Researcher: The target is a nucleotidyltransferase from Synechococcales: MELEELGLIQAFEFTHELSWLLIRDFLVDQGVAGISGSRDAVREAVVRQLLPQGDETVWMAMIRSRNLTSHPYNPAVAREIADLIVHRYGLAFQQLSGVMLERASSR

The starting nanobody, numbered sequentially, is: QVQLQESGGGLVQAGGSLRLSCAVSGSISDAVAMDWYRQAPGKQRELVASLTFFGLTDYADSVKGRFTITRDNAKNTVYLQMNSLKPEDTAVYYCHALYLDDEDDSELVDYWGQGTQVTVSS

The two are predicted to dock like this:
């Protein structure tokens, strides 16, 4: 459904934005400087084991997908991005949530 | 800085085939999309084929079924296989790439090759 796909994509864009800002804030709290965008946040999170190295590819794909949704494109691109959100990106968000909860509770 | 270099153009008889190559100085696995455009004499530049980073392809109606875009990440090269060529396919063909801006990952940067001439004779 095109309307459901648009809603899903908008939710993804919002969730992705919040996720990398959360990563950045956590890293800044740990004394990390120079986080200027989502790529920096993801790369440093992998270095610091906040994200597993296998997740870097998925998080970089999210950044590229977000940029494709912001440009005029055909409906097939939107459908493919919606599929990626459901089958790959959602899982990555869930994994980040688990890591951040673990870090918050490990006192 | 990403540089694109096309090759494989030339003169070909109608019904023939050509394979264009685009060598990319950066990693093409990092690109958002890789495309081929063409510009015929007296016409506007038009999109011919597009390949997104997740592998979705799209083609102009005029070339669908005859042209195929592919890539080889190990060689940092994008290809356009052009079959069943027609005189109407005569144009300068340009490789095009979209990358995330180095400084602002909410912005895209376009890179263009210099073009390669394809001439299809009847």
């Amino acid at each position: 459904m095109e309307l459901e796909e648009l809603g899903l994509i908008q939710a993804f864009e919002f969730t992705h934005e919040l996720s990398w800002l959360l990563i950045r804030d956590f890293l800044v709290d740990q004394g990390v400087a120079g986080i200027s965008g989502s790529r920096d946040a993801v790369r440093e999170a992998v270095v610091r084991q906040l994200l597993p190295q296998g997740d870097e590819t998925v998080w970089m794909a999210m950044i590229r997908s977000r940029n494709l949704t912001s440009h005029p494109y055909n409906p097939a691109v939107a459908r493919e991005i919606a599929d990626l959100i459901v089958h790959r990106y959602g899982l990555a968000f869930q994994q980040l949530s688990g890591v951040m909860l673990e870090r918050a509770s490990s006192r | 800085q990403v540089q694109l270099q096309e090759s494989g153009g030339g003169l070909v008889q109608a019904g023939g085939s050509l394979r264009l190559s685009c060598a990319v100085s950066g990693s093409i696995s990092d690109a958002v999309a890789m495309d081929w455009y063409r510009q015929a004499p007296g016409k506007q530049r038009e999109l011919v084929a597009s390949l997104t980073f997740f592998g979705l392809t799209d083609y102009a109606d005029s070339v669908k079924g005859r042209f195929t875009i592919t890539r080889d990440n190990a060689k940092n090269t994008v290809y356009l296989q052009m079959n069943s060529l027609k005189p109407e396919d005569t144009a300068v063909y340009y490789c095009h790439a979209l990358y995330l801006d180095d400084e602002d990952d909410s912005e895209l940067v376009d890179y263009w090759g210099q073009g390669t001439q394809v001439t299809v004779s009847s």

Modeller: Every structure and binding effect discussed here is a computational prediction, not a measurement.

Researcher: The first step changes the binder's Phe54 to Val, Asp102 to Asn and Asp104 to Asn. Phe54, in CDR2, packs against the target's Leu68, Glu80, Ile81 and Leu84, while both CDR3 aspartates graze its Arg39. Is the prediction better, worse or a tie?

Modeller: Worse, and no reliable pose emerges. Valine may be too short for that largely hydrophobic patch, but the two lost charges could also matter. The starting design remains our template, the best so far.

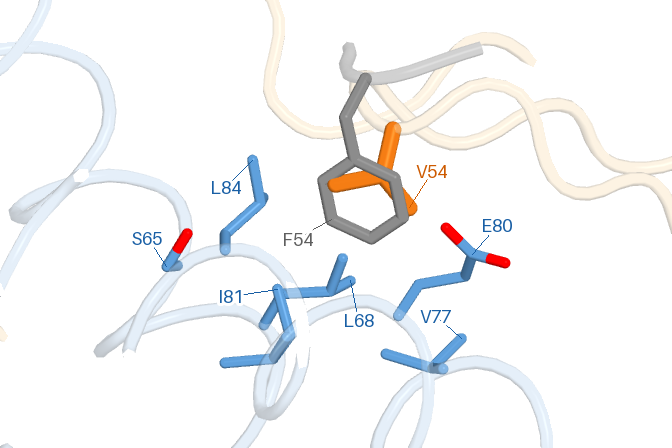
Phe54 to Val near Leu68, Glu80, Ile81 and Leu84, with the old side chain gray, the new one orange and target residues blue. The close-ups each come from a single predicted structure, whose polar contacts are dashed; the text goes by what most predictions agree on, which may be fewer bonds.

Researcher: Next come Leu100 to Pro, Asp102 to Glu and Ser106 to Asp, all in CDR3. Leu100 rests against the target's Arg39, Ile63, Arg64 and Asn67, Asp102 grazes Arg39, and Ser106 brushes Arg66 and Asn67. Is this variant worse than the template?

Modeller: No, it is predicted to be equivalent, so the template stays. Pro100 makes only glancing contact, as does Glu102. Asp106 forms a salt bridge with the target's Arg66 but approaches its like-charged Glu17. Gains and losses may cancel.

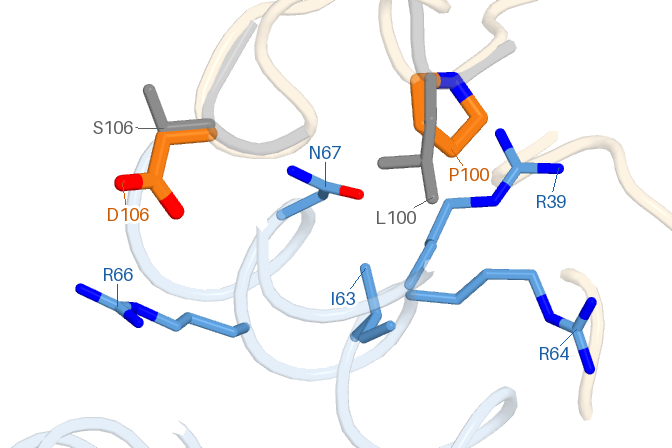
Leu100 to Pro and Ser106 to Asp, with the target's Arg39, Ile63, Arg64, Arg66 and Asn67.

Researcher: Asp58, in CDR2, hydrogen-bonds to the target's Asn74. Does Asp58 to Gln weaken binding?

Modeller: No, predicted binding looks unaffected. Glutamine makes a hydrogen bond to the same partner, which apparently needs no charge. The template keeps Asp58.

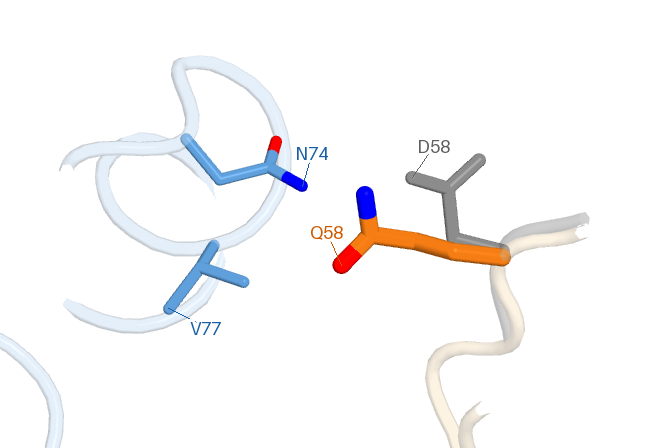
Asp58 to Gln beside the target's Asn74 and Val77.

Researcher: Ala31, in CDR1, hydrogen-bonds through its backbone to the target's Arg64. Is Ala31 to Val deleterious?

Modeller: No, it is predicted to be advantageous, and Val31 enters the template. The backbone bond persists. In CDR3, Asp102 gains a backbone bond to the target's Arg39, while Asp105 loses its bonds to Arg66. Valine adds no contact itself, so it may act by steadying CDR1.

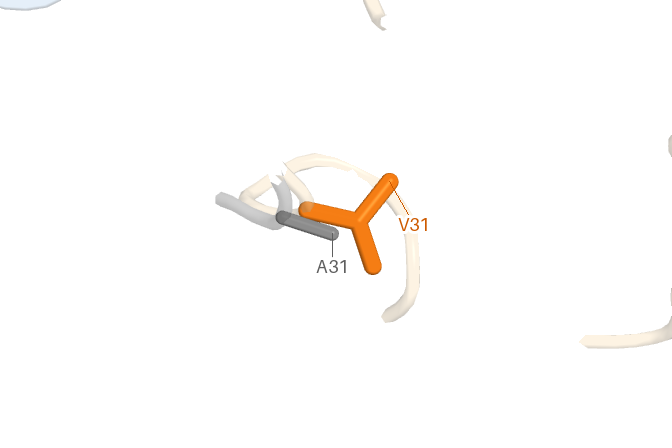
Ala31 to Val, with no target residue close enough to draw.

Researcher: Glu103, in CDR3, only skims the target's Arg39. What would you expect from Glu103 to Asp?

Modeller: Probably no change in binding, so the template stands. Aspartate keeps the charge and the same marginal contact.

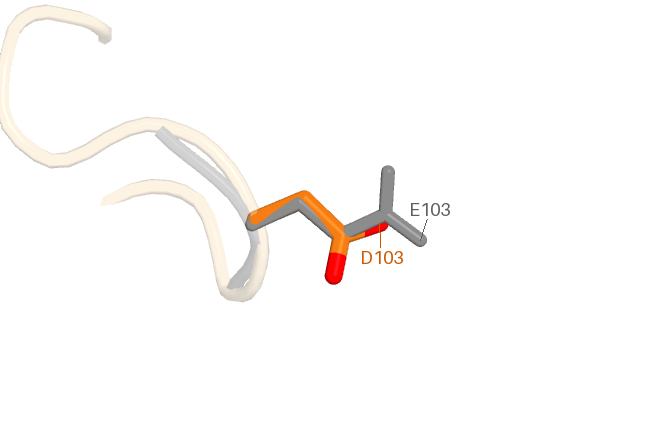
Glu103 to Asp, with no target residue within drawing range.

Researcher: Now take Phe54 to Met, Glu103 to Val and Ser106 to Asp. Phe54 covers the target's Leu68, Glu80, Ile81 and Leu84, Glu103 skims Arg39, and Ser106 brushes Asn67. Better, worse or a tie?

Modeller: Worse in the prediction, so none is kept. Met54 loses the target's Leu68, Val103 still skims Arg39, and Asp106 again pairs with Arg66. Both variants lacking Phe54 fare worse, suggesting that its broad ring suits the patch, though neither isolates it.

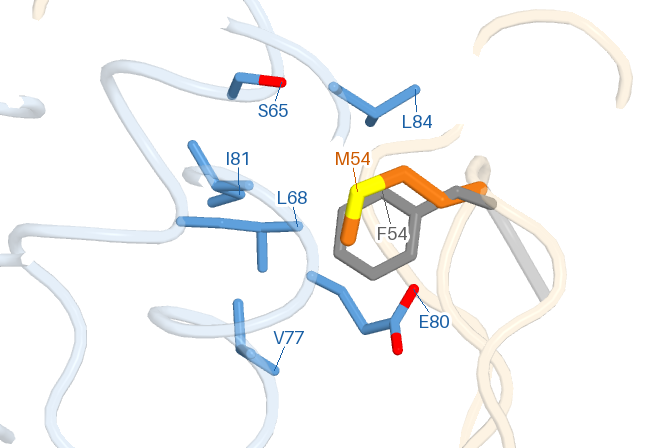
Phe54 to Met among the target's Leu68, Glu80, Ile81 and Leu84.

Researcher: Val31 meets the target's Arg64 through its backbone. Is the Val31 to Ser variant worse than the template?

Modeller: Yes, it is predicted to be far worse, with no dependable pose, and Val31 stays. Valine outranks both alanine and serine, so nonpolar bulk may help shape this loop.

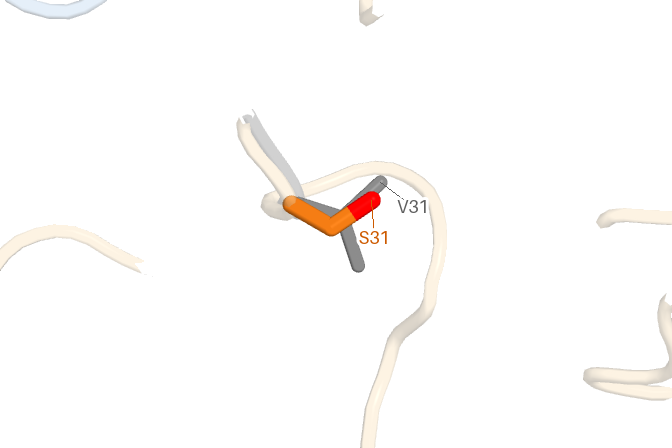
Val31 to Ser, overlaid on the template's pose, with no target residue near enough to show.

Researcher: This step combines Ser29 to Tyr and Val32 to Ile in CDR1 with Thr52 to Tyr in CDR2. Ser29's backbone bonds to the target's Arg64, Val32 lies against Arg64 and Leu68, and Thr52 touches Leu68. Do these mutations weaken binding?

Modeller: No, they are predicted to strengthen it, and all three join the template. Tyr29 keeps the backbone bond, packs on the target's Thr57 and Met60, and hydrogen-bonds to Thr57. Ile32 retains valine's partners, while Tyr52 extends to Val77. The binder's Ile28 gains a backbone bond to Arg64 and Asp30 a salt bridge to Arg39, though Asp58 and Asp102 lose their hydrogen bonds. Fuller coverage of the helices may help, but this step cannot apportion credit.

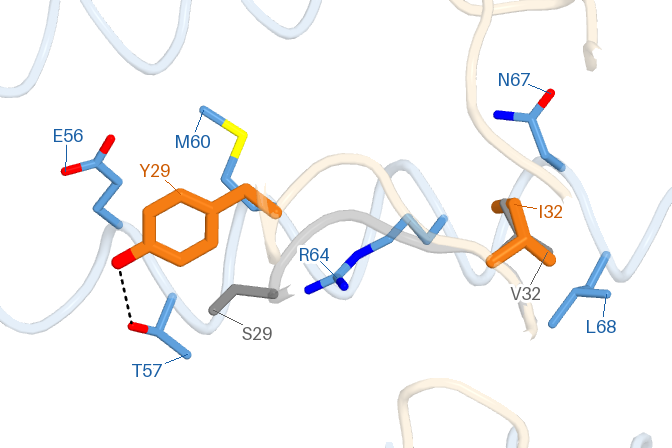
Ser29 to Tyr and Val32 to Ile near the target's Thr57, Met60, Arg64 and Leu68, with the old binder overlaid on the new pose.

Researcher: Asp101, in CDR3, makes a backbone hydrogen bond to the target's Arg39. Is Asp101 to Asn deleterious?

Modeller: No, it is predicted to be neutral, and the template is unchanged. The backbone bond survives, so this charge seems dispensable.

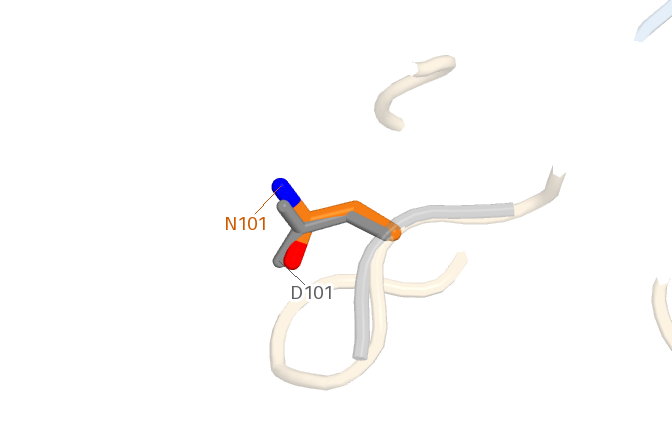
Asp101 to Asn, with no target residue close enough to appear.

Researcher: Tyr52 sits against the target's Leu68 and Val77. What should reverting Tyr52 to Thr do?

Modeller: Probably weaken binding greatly, so Tyr52 stays. Threonine holds no stable target contact here. Earlier templates managed with it, so the ring's reach may matter especially alongside Tyr29 and Ile32.

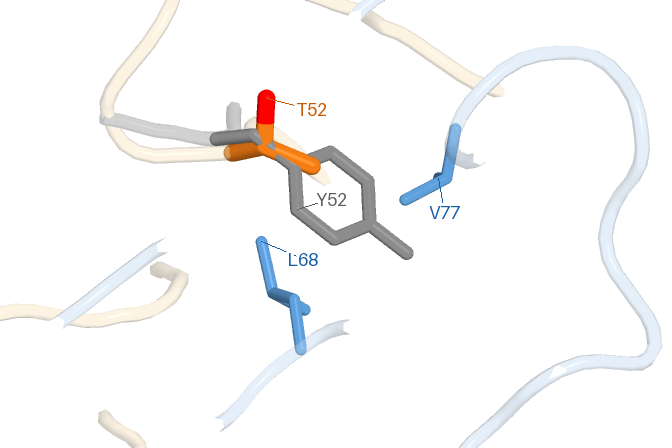
Tyr52 to Thr opposite the target's Leu68 and Val77.

Researcher: Ser106 just brushes the target's Asn67. Is Ser106 to Gly better, worse or a tie?

Modeller: Far worse in the prediction, and it is dropped. Glycine still brushes Asn67, but the binder's Leu100 loses its packing on Arg64, and Asp105 loses packing and a hydrogen bond with Arg39. Glycine's flexibility may loosen CDR3 and unsettle these neighbors.

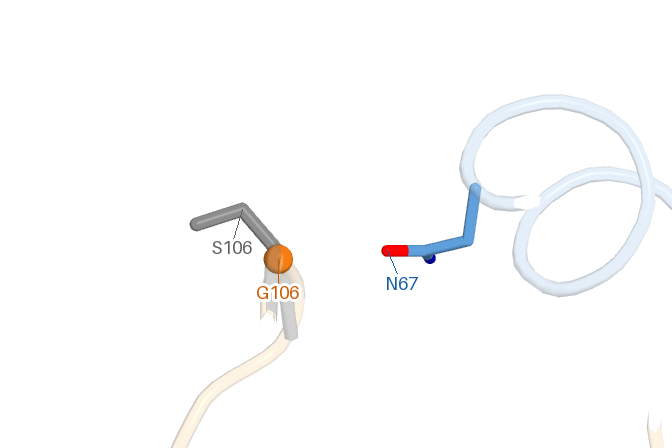
Ser106 to Gly beside the target's Asn67.

Researcher: Leu56, in CDR2, leans on the target's Ala76 and Val77. Is the Leu56 to Val variant worse than the template?

Modeller: No, the two are computed to be equivalent, and Leu56 remains. Valine packs against the target's Glu80 instead, and Asp58 regains its bond to Asn74. This position seems to tolerate a smaller aliphatic residue.

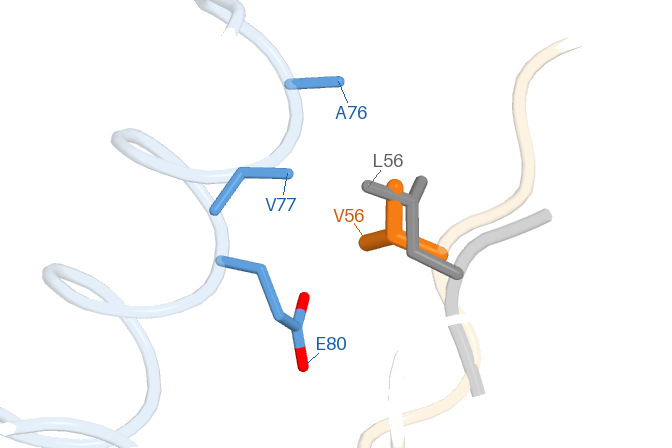
Leu56 to Val near the target's Ala76, Val77 and Glu80.

Researcher: Phe53, in CDR2, nestles against the target's Ala61, Arg64, Ser65 and Leu68. Does Phe53 to Trp weaken binding?

Modeller: Yes, sharply, according to the prediction, so Phe53 stays. Tryptophan keeps Ala61 and Arg64 and reaches Leu84, but loses Ser65 and Leu68. The double ring is probably too large to seat the same way.

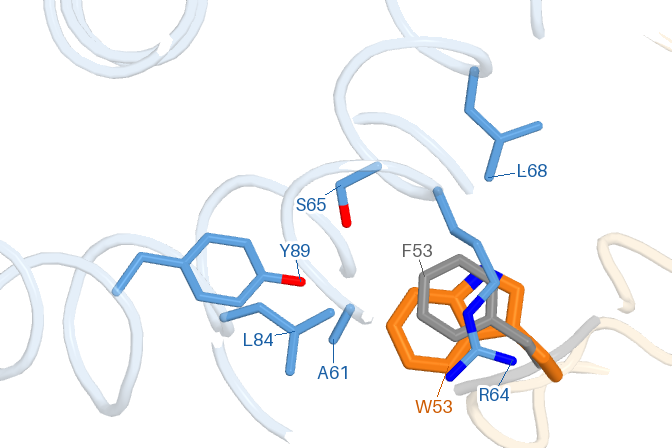
Phe53 to Trp among the target's Ala61, Arg64, Ser65, Leu68 and Leu84.

Researcher: Tyr29's side chain contacts the target's Thr57 and Met60, and its backbone bonds to Arg64. Is Tyr29 to Gly deleterious?

Modeller: No, it is predicted to be neutral, and the template keeps Tyr29. Glycine preserves the backbone bond, while Ile28 loses its own and Asp58 reconnects with the target's Asn74. For all its contacts, this ring appears to contribute little.

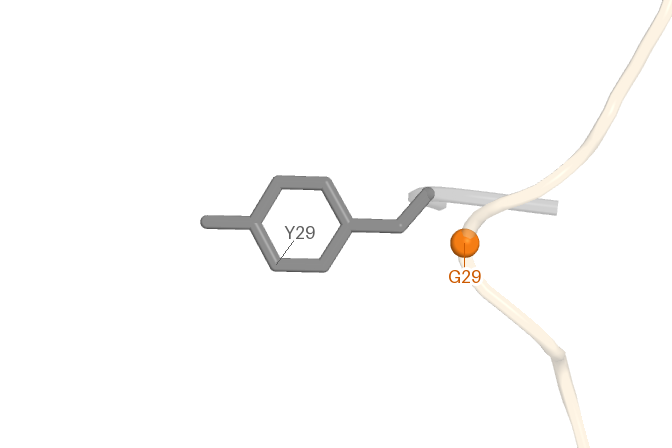
Tyr29 to Gly, with the old binder overlaid on the new pose and no target residue in drawing range.

Researcher: Back to the residue covering the target's Leu68 and Val77: what would you expect from Tyr52 to Gly?

Modeller: Probably much weaker binding, and no convincing pose is found. Tyr52 stays. As with threonine, the likely problem is leaving that hydrophobic surface uncovered.

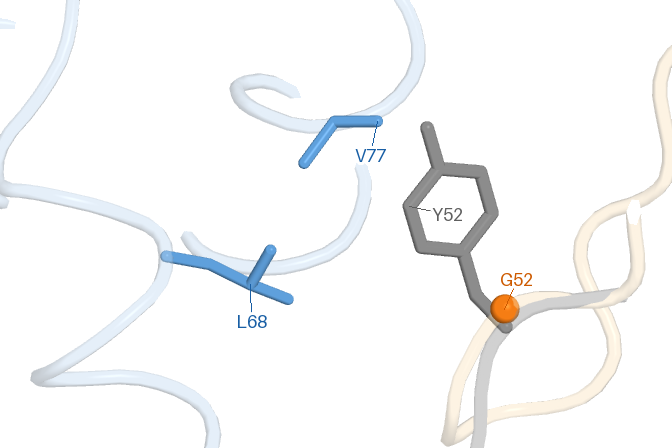
Tyr52 to Gly, overlaid on the template's pose, with the target's Leu68 and Val77.

Researcher: Leu100 now lies against the target's Arg39, Arg64 and Asn67. Is Leu100 to Asn better, worse or a tie?

Modeller: Worse, as modelled, so Leu100 is retained. Asparagine packs only on Arg39, and the binder's Ile28 loses its bond to Arg64. A polar amide may sit poorly against the arginines' carbon chains. Nonpolar proline was tolerated, though with other mutations in an earlier template.

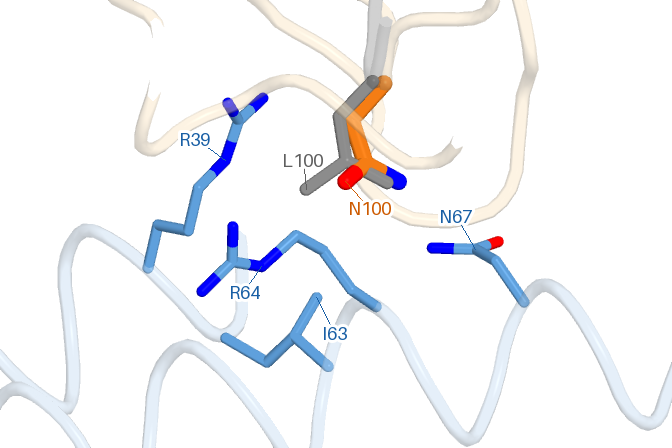
Leu100 to Asn among the target's Arg39, Ile63, Arg64 and Asn67.

Researcher: In the current template, Asp58 hardly reaches the target's Asn74. Is the Asp58 to Gln variant worse here?

Modeller: No, it is predicted to be better, and Gln58 is adopted. It restores the hydrogen bond to Asn74, plausibly through its longer reach. That would fit the earlier tie, when aspartate already made the bond, although other variants regain it without improving overall.

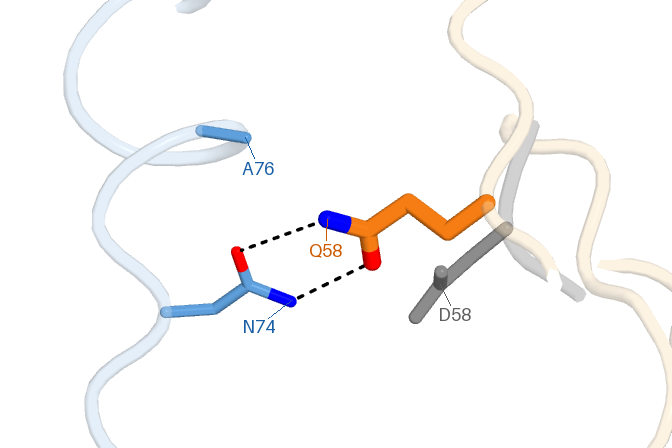
Asp58 to Gln beside the target's Asn74 and Ala76.

Researcher: Which design is best overall, and what does this target want?

Modeller: That last variant, carrying Tyr29, Val31, Ile32, Tyr52 and Gln58. It is predicted to bind far better than the start, with a confidently modelled interface: QVQLQESGGGLVQAGGSLRLSCAVSGSIYDVIAMDWYRQAPGKQRELVASLYFFGLTQYADSVKGRFTITRDNAKNTVYLQMNSLKPEDTAVYYCHALYLDDEDDSELVDYWGQGTQVTVSS

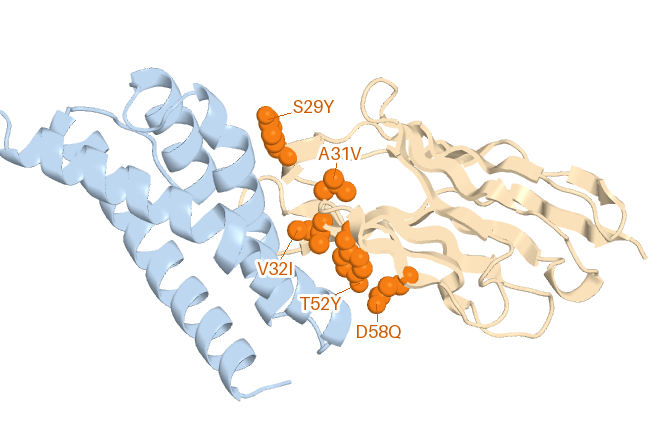
The final complex, with the target pale blue, the binder pale orange and side chains that differ from the start as orange spheres.

Modeller: The predictions favor an aromatic CDR2 around the target's Leu68: Tyr52 reaching Val77, Phe53 against Ala61 and Arg64, and probably Phe54 against Glu80 and Leu84. Nearby, position 56 accepts leucine or valine, and glutamine at 58 reaches the target's Asn74.

CDR1 holds the target's Arg64 through backbone bonds from positions 28, 29 and 31. Valine is favored at 31, Ile32 supplies aliphatic packing, and the side chain at 29 seems optional. The target's Arg39 pairs with the binder's Asp30 and Asp105, neither varied here, while nonpolar Leu100 packs against both arginines. Conservative mutations at 101 and 103 make little difference.

The predictions argue against small residues at 52, tryptophan at 53, serine at 31, asparagine at 100, glycine at 106 and, less certainly, replacing Phe54.